# Mutating a nanobody against a DUF86 domain-containing protein

The target was a DUF86 domain-containing protein from Cyanophyceae.

Target sequence: MNRDKSSLLDIFNAANRVLQFAKGMDKSVLATNEEKQSAILYQIIIIGEATKRLSPEFRSQYPEIPWKDIAGMRDILVHQYDKINATTLWDVVEKDIPELLELLNCLFPDFR

Starting nanobody (numbered sequentially, like the target): EVQLVESGGGLVQAGGSLRLSCVASGINLEDNTLAWYRQPPGNERDWVATIGEYWKYYADSVKGRFTVSRDNAKNTLYLQMNSLEPEDTATYYCWDNDNKIWGQGTLVTVSS

Predicted complex (target, then binder):
Amino acid sequence: MNRDKSSLLDIFNAANRVLQFAKGMDKSVLATNEEKQSAILYQIIIIGEATKRLSPEFRSQYPEIPWKDIAGMRDILVHQYDKINATTLWDVVEKDIPELLELLNCLFPDFR
Amino acid sequence: EVQLVESGGGLVQAGGSLRLSCVASGINLEDNTLAWYRQPPGNERDWVATIGEYWKYYADSVKGRFTVSRDNAKNTLYLQMNSLEPEDTATYYCWDNDNKIWGQGTLVTVSS
């Protein structure tokens, strides 16, 4: 349980940093800002690695959370030759990260 | 023998619809990250859509017109293509990201 709690905190904090880094940006600005892309990608890697550290037992208790998609976000963002897919990056920032945070806040309201 | 076989390509008039299928043999597609790519004549292979366990992603050029889906019981990945445009003319390939396997391709020709 301690490892699962620590991993959840890592996911929560990294997801909030993604939103902070993208604040005030639109799709076209993010697509050309390599510094922000790299910073956001690093946080998404943290989210994925923390998700992989969660116990199978913990993940099975919350099947409504898309654990495999969360753990694999890096793979869909970085295609062949280590290029960042800017369209997918924006979708992750605009839709997936807010959805993840909403799920975490709903399921774990005392976590923060 | 492991292979991915696409079907459903053909000649269609602009504004029409097609559904592509990608059937796997020798491997199980369930839970894999799967994608569609296309290669227009004389051009490089371009990303079209990706489907994970729950989350789906689309290139900007196809959003709202194309839908990626899977049927795990049939071990099949689909691409529903609506409101087709001449610019959609290409050979379409399925990609299994987990196993790093390409399909053989199916030609889609959209006439004006």
């Amino acid at each position: 349980m301690n490892r699962d709690k620590s991993s959840l905190l890592d996911i929560f904090n990294a997801a909030n940093r993604v939103l902070q880094f993208a604040k005030g940006m639109d799709k076209s600005v993010l697509a050309t800002n390599e510094e922000k892309q790299s910073a956001i990608l690093y946080q998404i890697i943290i989210i994925g690695e923390a998700t992989k550290r969660l116990s199978p037992e913990f993940r099975s208790q919350y099947p409504e959370i898309p654990w495999k998609d969360i753990a694999g976000m890096r793979d869909i963002l970085v295609h062949q030759y280590d290029k960042i897919n800017a369209t997918t990056l924006w979708d992750v920032v605009e839709k997936d990260i807010p959805e993840l945070l909403e799920l975490l806040n709903c399921l774990f309201p005392d976590f923060r | 023998e492991v292979q991915l076989v696409e079907s459903g390509g053909g000649l269609v008039q602009a504004g029409g619809s097609l559904r592509l299928s990608c059937v796997a043999s020798g491997i199980n597609l369930e839970d894999n990250t799967l994608a569609w790519y296309r290669q227009p004549p004389g051009n490089e292979r371009d990303w079209v859509a990706t489907i994970g366990e729950y989350w789906k992603y689309y290139a900007d050029s196809v959003k709202g017109r194309f839908t990626v889906s899977r049927d795990n019981a049939k071990n099949t990945l689909y691409l529903q293509m609506n409101s087709l445009e001449p610019e959609d003319t290409a050979t379409y390939y399925c990609w299994d990201n987990d196993n790093k396997i390409w399909g053989q391709g199916t030609l889609v020709t959209v006439s004006s």

All structures and binding effects described here were computed, not measured.

## 1. Y57F

From what the model said, Y57F likely diminished binding greatly relative to the starting design, which remained the template (the best design so far). In the binder's CDR2, Y57 had packed against target I76, T88, D91, V92 and D96 and hydrogen-bonded to D96. Phenylalanine gave no reliable pose. It retains the ring but lacks the hydroxyl, suggesting that this polar group mattered.

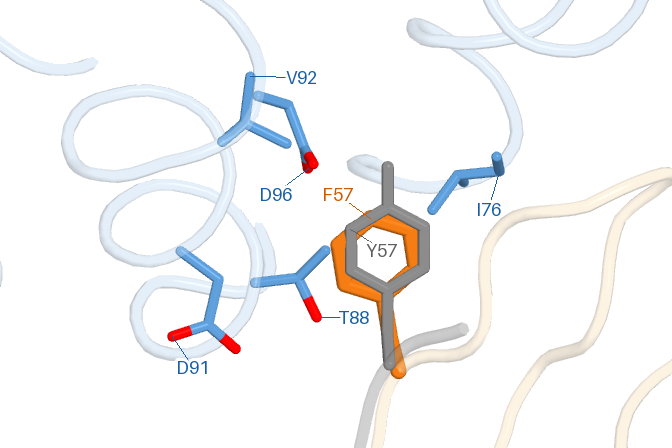
Y57F beside target I76, T88, D91, V92 and D96, with the old side chain gray, the new one orange and target residues blue. These views use one predicted model apiece and draw its polar contacts as dashes; the discussion ignores those that don't recur across predictions.

## 2. W55R

The W55R variant, modelled with the target, was seemingly a far weaker binder. CDR2's W55 had covered target P66, D69, I70, M73 and D96, with a backbone hydrogen bond to D69. Arginine left the pose uncertain. Despite the nearby aspartates, its charge may have suited this partly hydrophobic patch poorly.

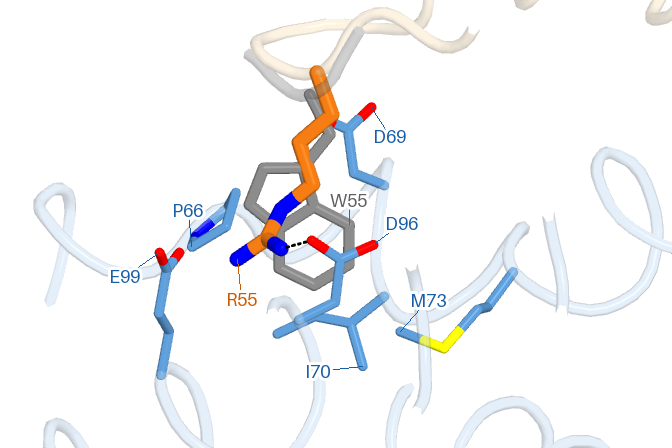
W55R among target P66, D69, I70, M73 and D96.

## 3. T50I

For T50I, the prediction was sharply reduced binding. T50, in CDR2, had only grazed target I76, and the variant could not be placed confidently. So slight a contact did not explain the loss.

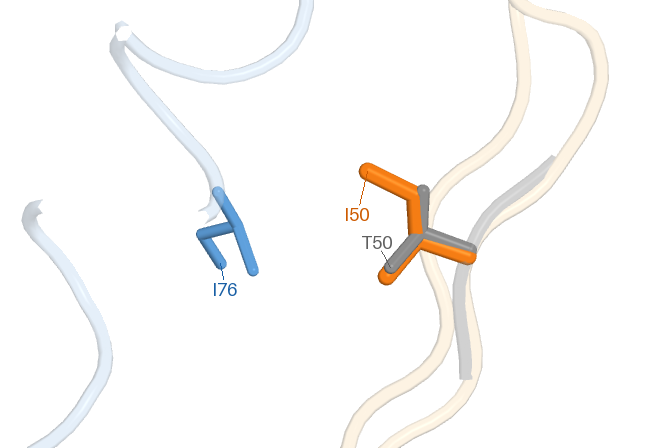
T50I beside target I76.

## 4. G52D, Y54E and D98G

Following G52D, Y54E and D98G, predicted affinity fell far below the template's, and no convincing pose emerged. Binder Y54 had packed on target P66 and made a backbone hydrogen bond to D69, while G52 and CDR3's D98 had brushed target D69 and K68, respectively. New carboxylates near D69 may have been repelled, but no mutation was tested alone.

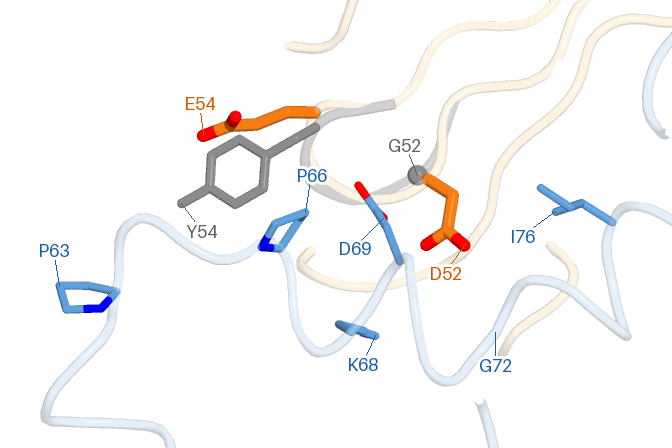
Y54E and G52D, laid onto the template's pose, near target P66, K68, D69 and I76.

## 5. G52A

All told, the G52A variant was predicted to bind more strongly, and it became the template. Where glycine had skimmed target D69, alanine packed against I76, its methyl group plausibly filling a small hydrophobic gap. Binder E53 gained packing on target K68, and W102 on Q80. Binder Y54 shifted its packing from P66 to D69, and D60 lost its hydrogen bond to target T87.

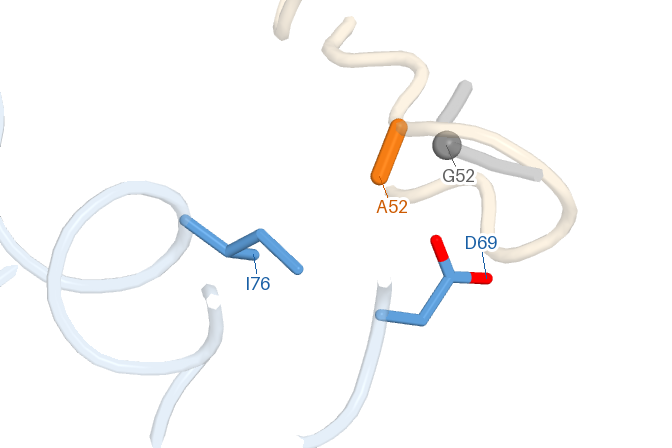
G52A near target D69 and I76.

## 6. T50G

The binder bearing T50G underperformed the template in the prediction. Threonine's light contact, now with target H79, disappeared. Binder W47 lost packing on target H79 and N85, and A52 moved from I76 to D69. Although binder T33 gained packing on I76 and D60 regained its bond to T87, the pattern suggested that threonine had supported its neighbours.

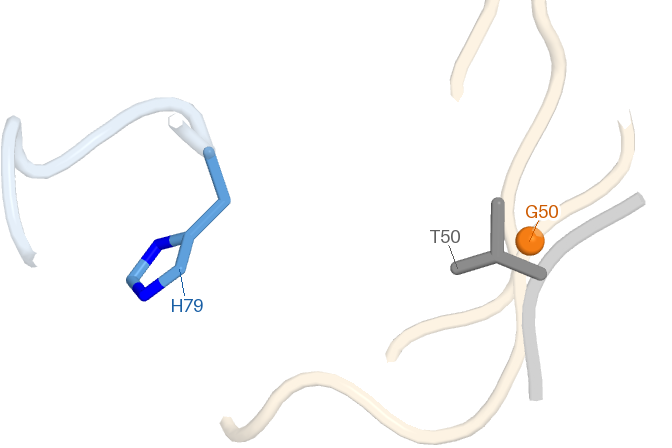
T50G beside target H79.

## 7. D31E, A52N and Y54I

According to the model, D31E, A52N and Y54I together likely diminished binding severely, leaving no dependable pose. In CDR1, D31 had formed a salt bridge with target K68, while binder A52 and Y54 had packed on I76 and D69. Asparagine may have been too large or polar beside I76, though the effects could not be separated.

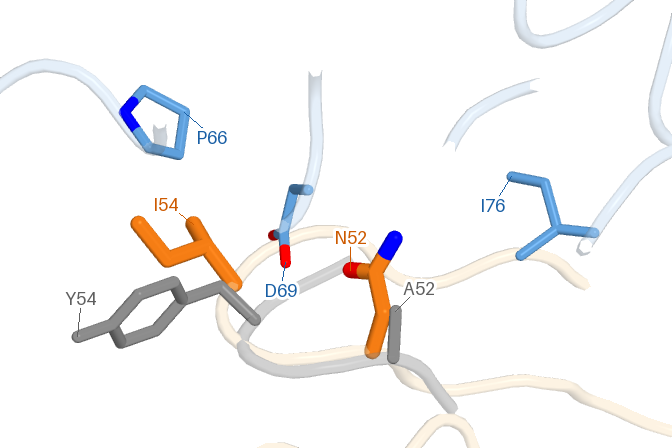
Y54I and A52N near target P66, D69 and I76.

## 8. W55L

Modelled in complex, the W55L variant seemed about equal to the template and was not adopted. Leucine kept the packing and backbone hydrogen bond with target D69 but gave up P66, I70, M73 and D96. Binder N97 gained a hydrogen bond to the target's D75 backbone. Tryptophan's breadth thus appeared dispensable, with a smaller hydrophobic residue tolerated where arginine had not been.

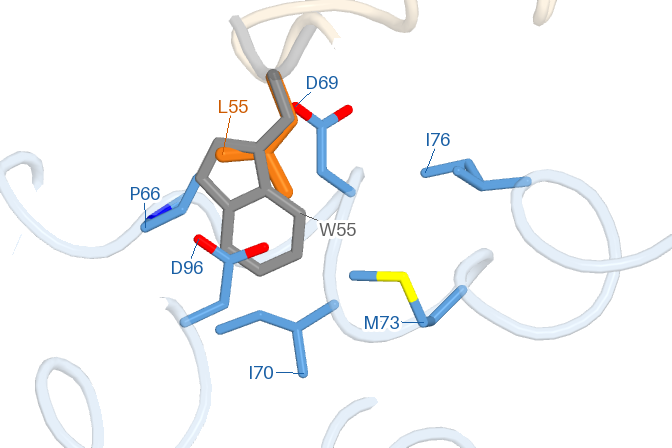
W55L among target P66, D69, I70, M73 and D96.

## 9. T50Q

The predicted call for T50Q was reduced binding. Whereas threonine had grazed target H79, glutamine packed on I76 and hydrogen-bonded to its backbone, and binder Y54 regained target P66. These added contacts did not explain the decline. With isoleucine and glycine also disfavored, the site seemed to need threonine's particular size and polarity.

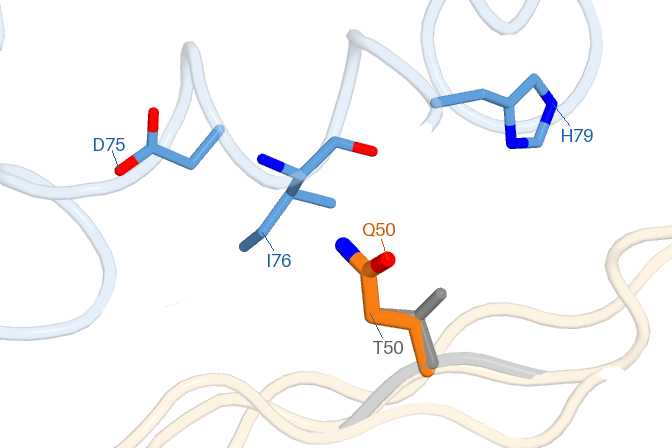
T50Q near target D75, I76 and H79.

## 10. Y58V

After Y58V, computed affinity decreased relative to the template. Both side chains at this CDR2 position only brushed target T87. However, binder D31 lost its salt bridge to target K68, E53 its packing on K68, and A52 its packing on I76. The tyrosine may have helped indirectly, by positioning the loop.

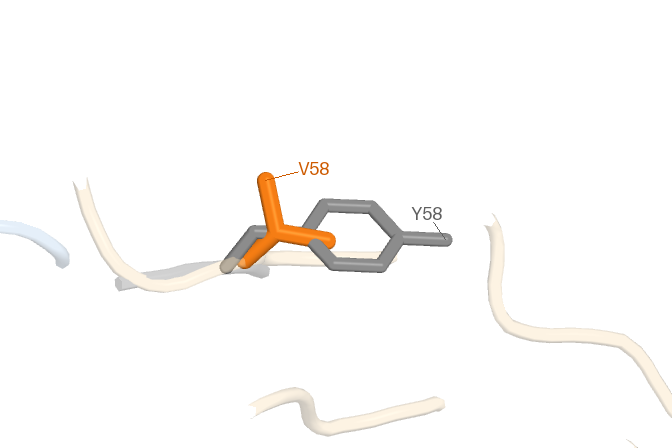
Y58V, with no target residue close enough to be drawn.

## 11. D31Y, Y57L and Y58H

Overall, the variant with D31Y, Y57L and Y58H was predicted to bind far more weakly, and its pose was unresolved. It removed the binder's charge opposite target K68, the ring and hydroxyl facing D96, and the tyrosine near T87. Losing Y57 was a plausible cause, given Y57F, but was not isolated here.

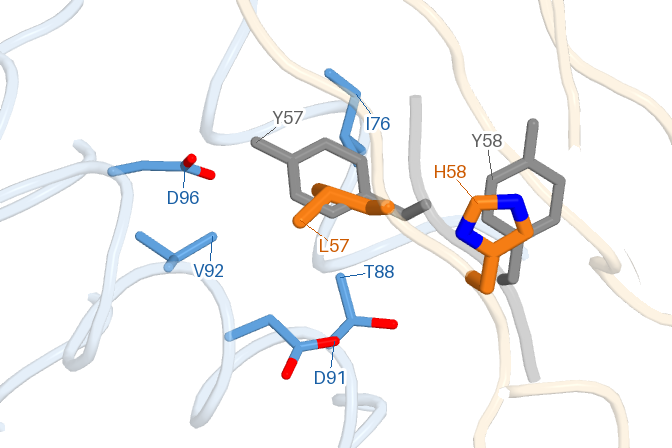
Y57L and Y58H near target I76, T88, D91, V92 and D96.

## 12. N97Q

The binder bearing N97Q was computed to perform like the template and was not retained. CDR3's asparagine had lightly touched target D75. The longer glutamine also reached V78, just as faintly, and binder D98 approached the like-charged D75. Either amide seemed acceptable at this edge.

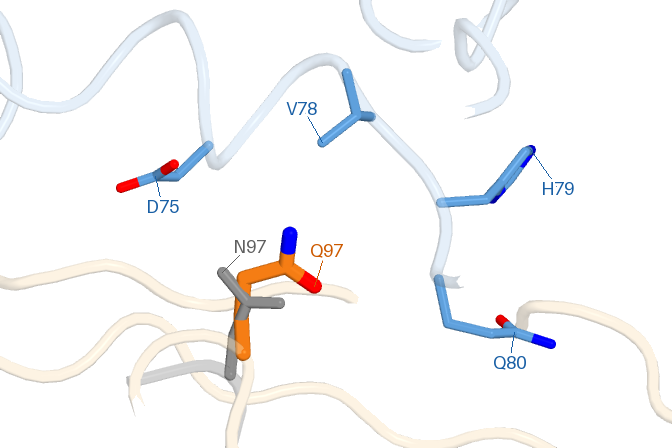
N97Q near target D75, V78, H79 and Q80.

## 13. E53Y

From what the model said, E53Y likely enhanced binding, and it was carried forward. Like glutamate, tyrosine at this CDR2 position packed on target K68 and made a backbone hydrogen bond to D69, but it placed no negative charge beside that aspartate. Relief of repulsion probably outweighed the packing lost between binder A52 and target I76, and between Y54 and D69.

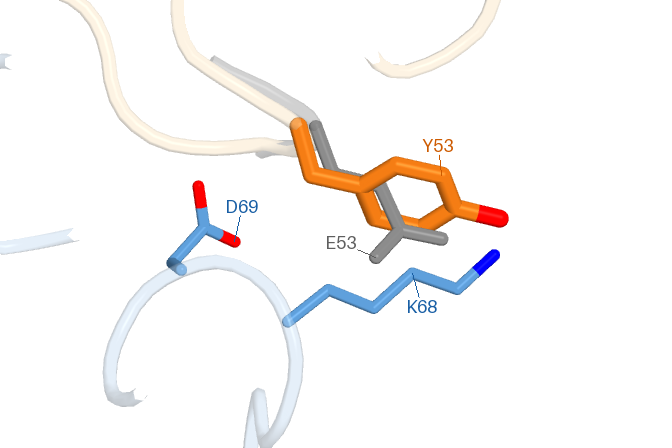
E53Y beside target K68 and D69.

## 14. N32Y, T33I and L34F

The variant with N32Y, T33I and L34F, modelled with the target, was seemingly a stronger binder and became the template. Within CDR1, I33 packed on target D75 and I76, which threonine had only skimmed. Positions 32 and 34 made no lasting target contact before or after. Binder Y37, A52 and Y54 gained packing on target H79, I76 and P66, respectively. Isoleucine's larger nonpolar surface offered one explanation, but its neighbours might have reshaped the loop.

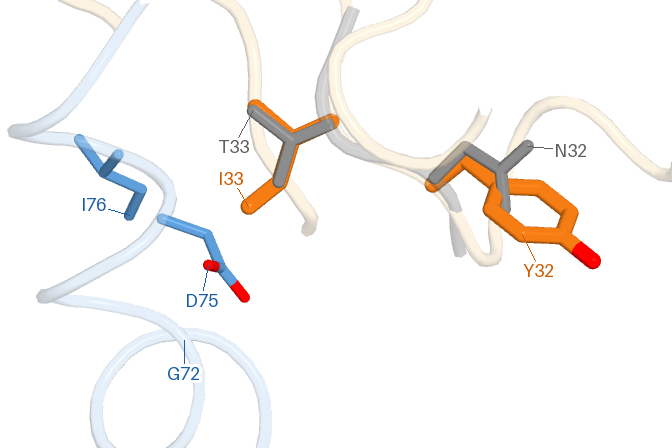
T33I and N32Y near target G72, D75 and I76.

## 15. A52G, Y53T and W55M

For A52G, Y53T and W55M together, the prediction was greatly reduced binding. Binder G52 lost target I76, T53 lost K68, and M55 packed only on D69 and D96, although the backbone bonds to D69 survived. Binder Y37 released target H79, I33 exchanged D75 for G72, and D60 bonded to T87. The combined loss of packing probably mattered, since shrinking residue 55 alone to leucine had been tolerated.

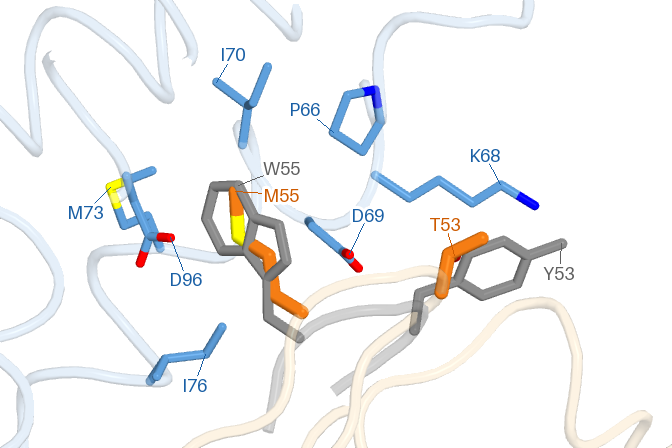
W55M and Y53T near target P66, K68, D69, I70, M73 and D96.

## 16. A35T

Following A35T, predicted affinity fell below the template's. Both residues at this CDR1 position made only glancing contact with target H79, but the binder's framework Y37 stopped packing on that histidine. The branched threonine may have disturbed the fit.

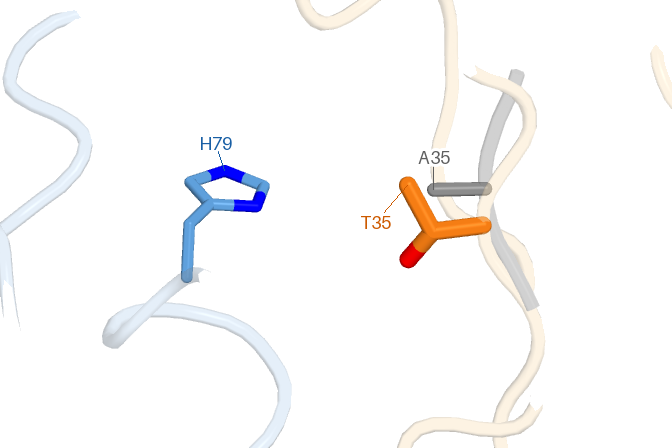
A35T beside target H79.

## 17. A52G, Y57R and N97K

All told, the variant with A52G, Y57R and N97K was predicted to bind much more weakly, with no trustworthy pose. It replaced binder residues that had packed on target I76 (A52 and Y57) and hydrogen-bonded to D96 (Y57) and the D75 backbone (N97). Positive charges near these aspartates apparently did not compensate, though individual effects remained unknown.

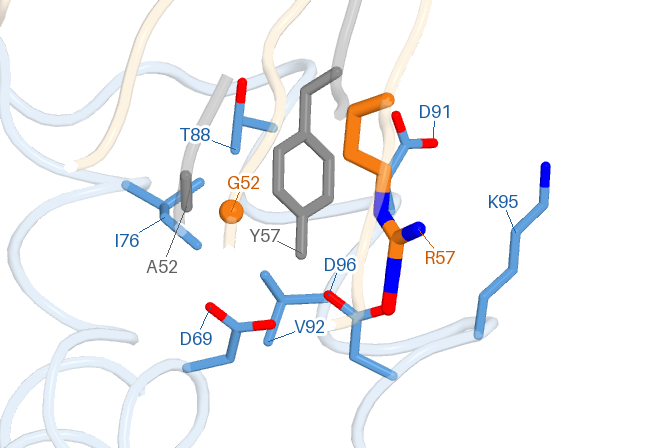
Y57R and A52G near target D69, I76, D91, V92 and D96.

## What the predictions favored

The best design carried N32Y, T33I, L34F, G52A and E53Y. It had a confidently modelled interface and was predicted to bind far better than the starting nanobody.

Final sequence: EVQLVESGGGLVQAGGSLRLSCVASGINLEDYIFAWYRQPPGNERDWVATIAYYWKYYADSVKGRFTVSRDNAKNTLYLQMNSLEPEDTATYYCWDNDNKIWGQGTLVTVSS

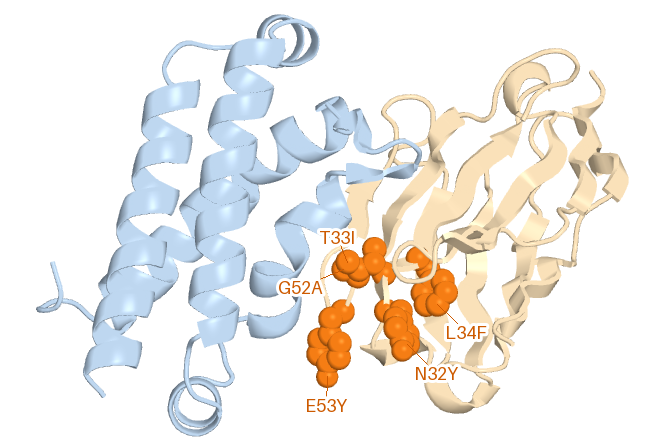
The whole final complex, with the target pale blue, the binder pale orange and side chains differing from the start as orange spheres.

The predictions favored a CDR2-centred interface, with binder Y57 supplying a ring against target I76, T88 and V92 and a hydroxyl toward D96. Binder residues 53 to 55 made backbone hydrogen bonds to target D69, with neutral tyrosine preferred to glutamate at 53 and hydrophobic tryptophan or leucine accepted at 55. Target I76 suited a small alanine at binder position 52 and, within the combined CDR1 change, isoleucine at 33.

Around this core, binder Y37 met target H79, and binder D31, D60 and K63 formed salt bridges with target K68, K27 and D91, respectively. The predictions argued against negative charge beside target D69, arginine at binder position 55, and removal of the Y57 hydroxyl. They also favored keeping binder A35, T50 and Y58, where every tested replacement lowered predicted binding even though the original residues hardly contacted the target.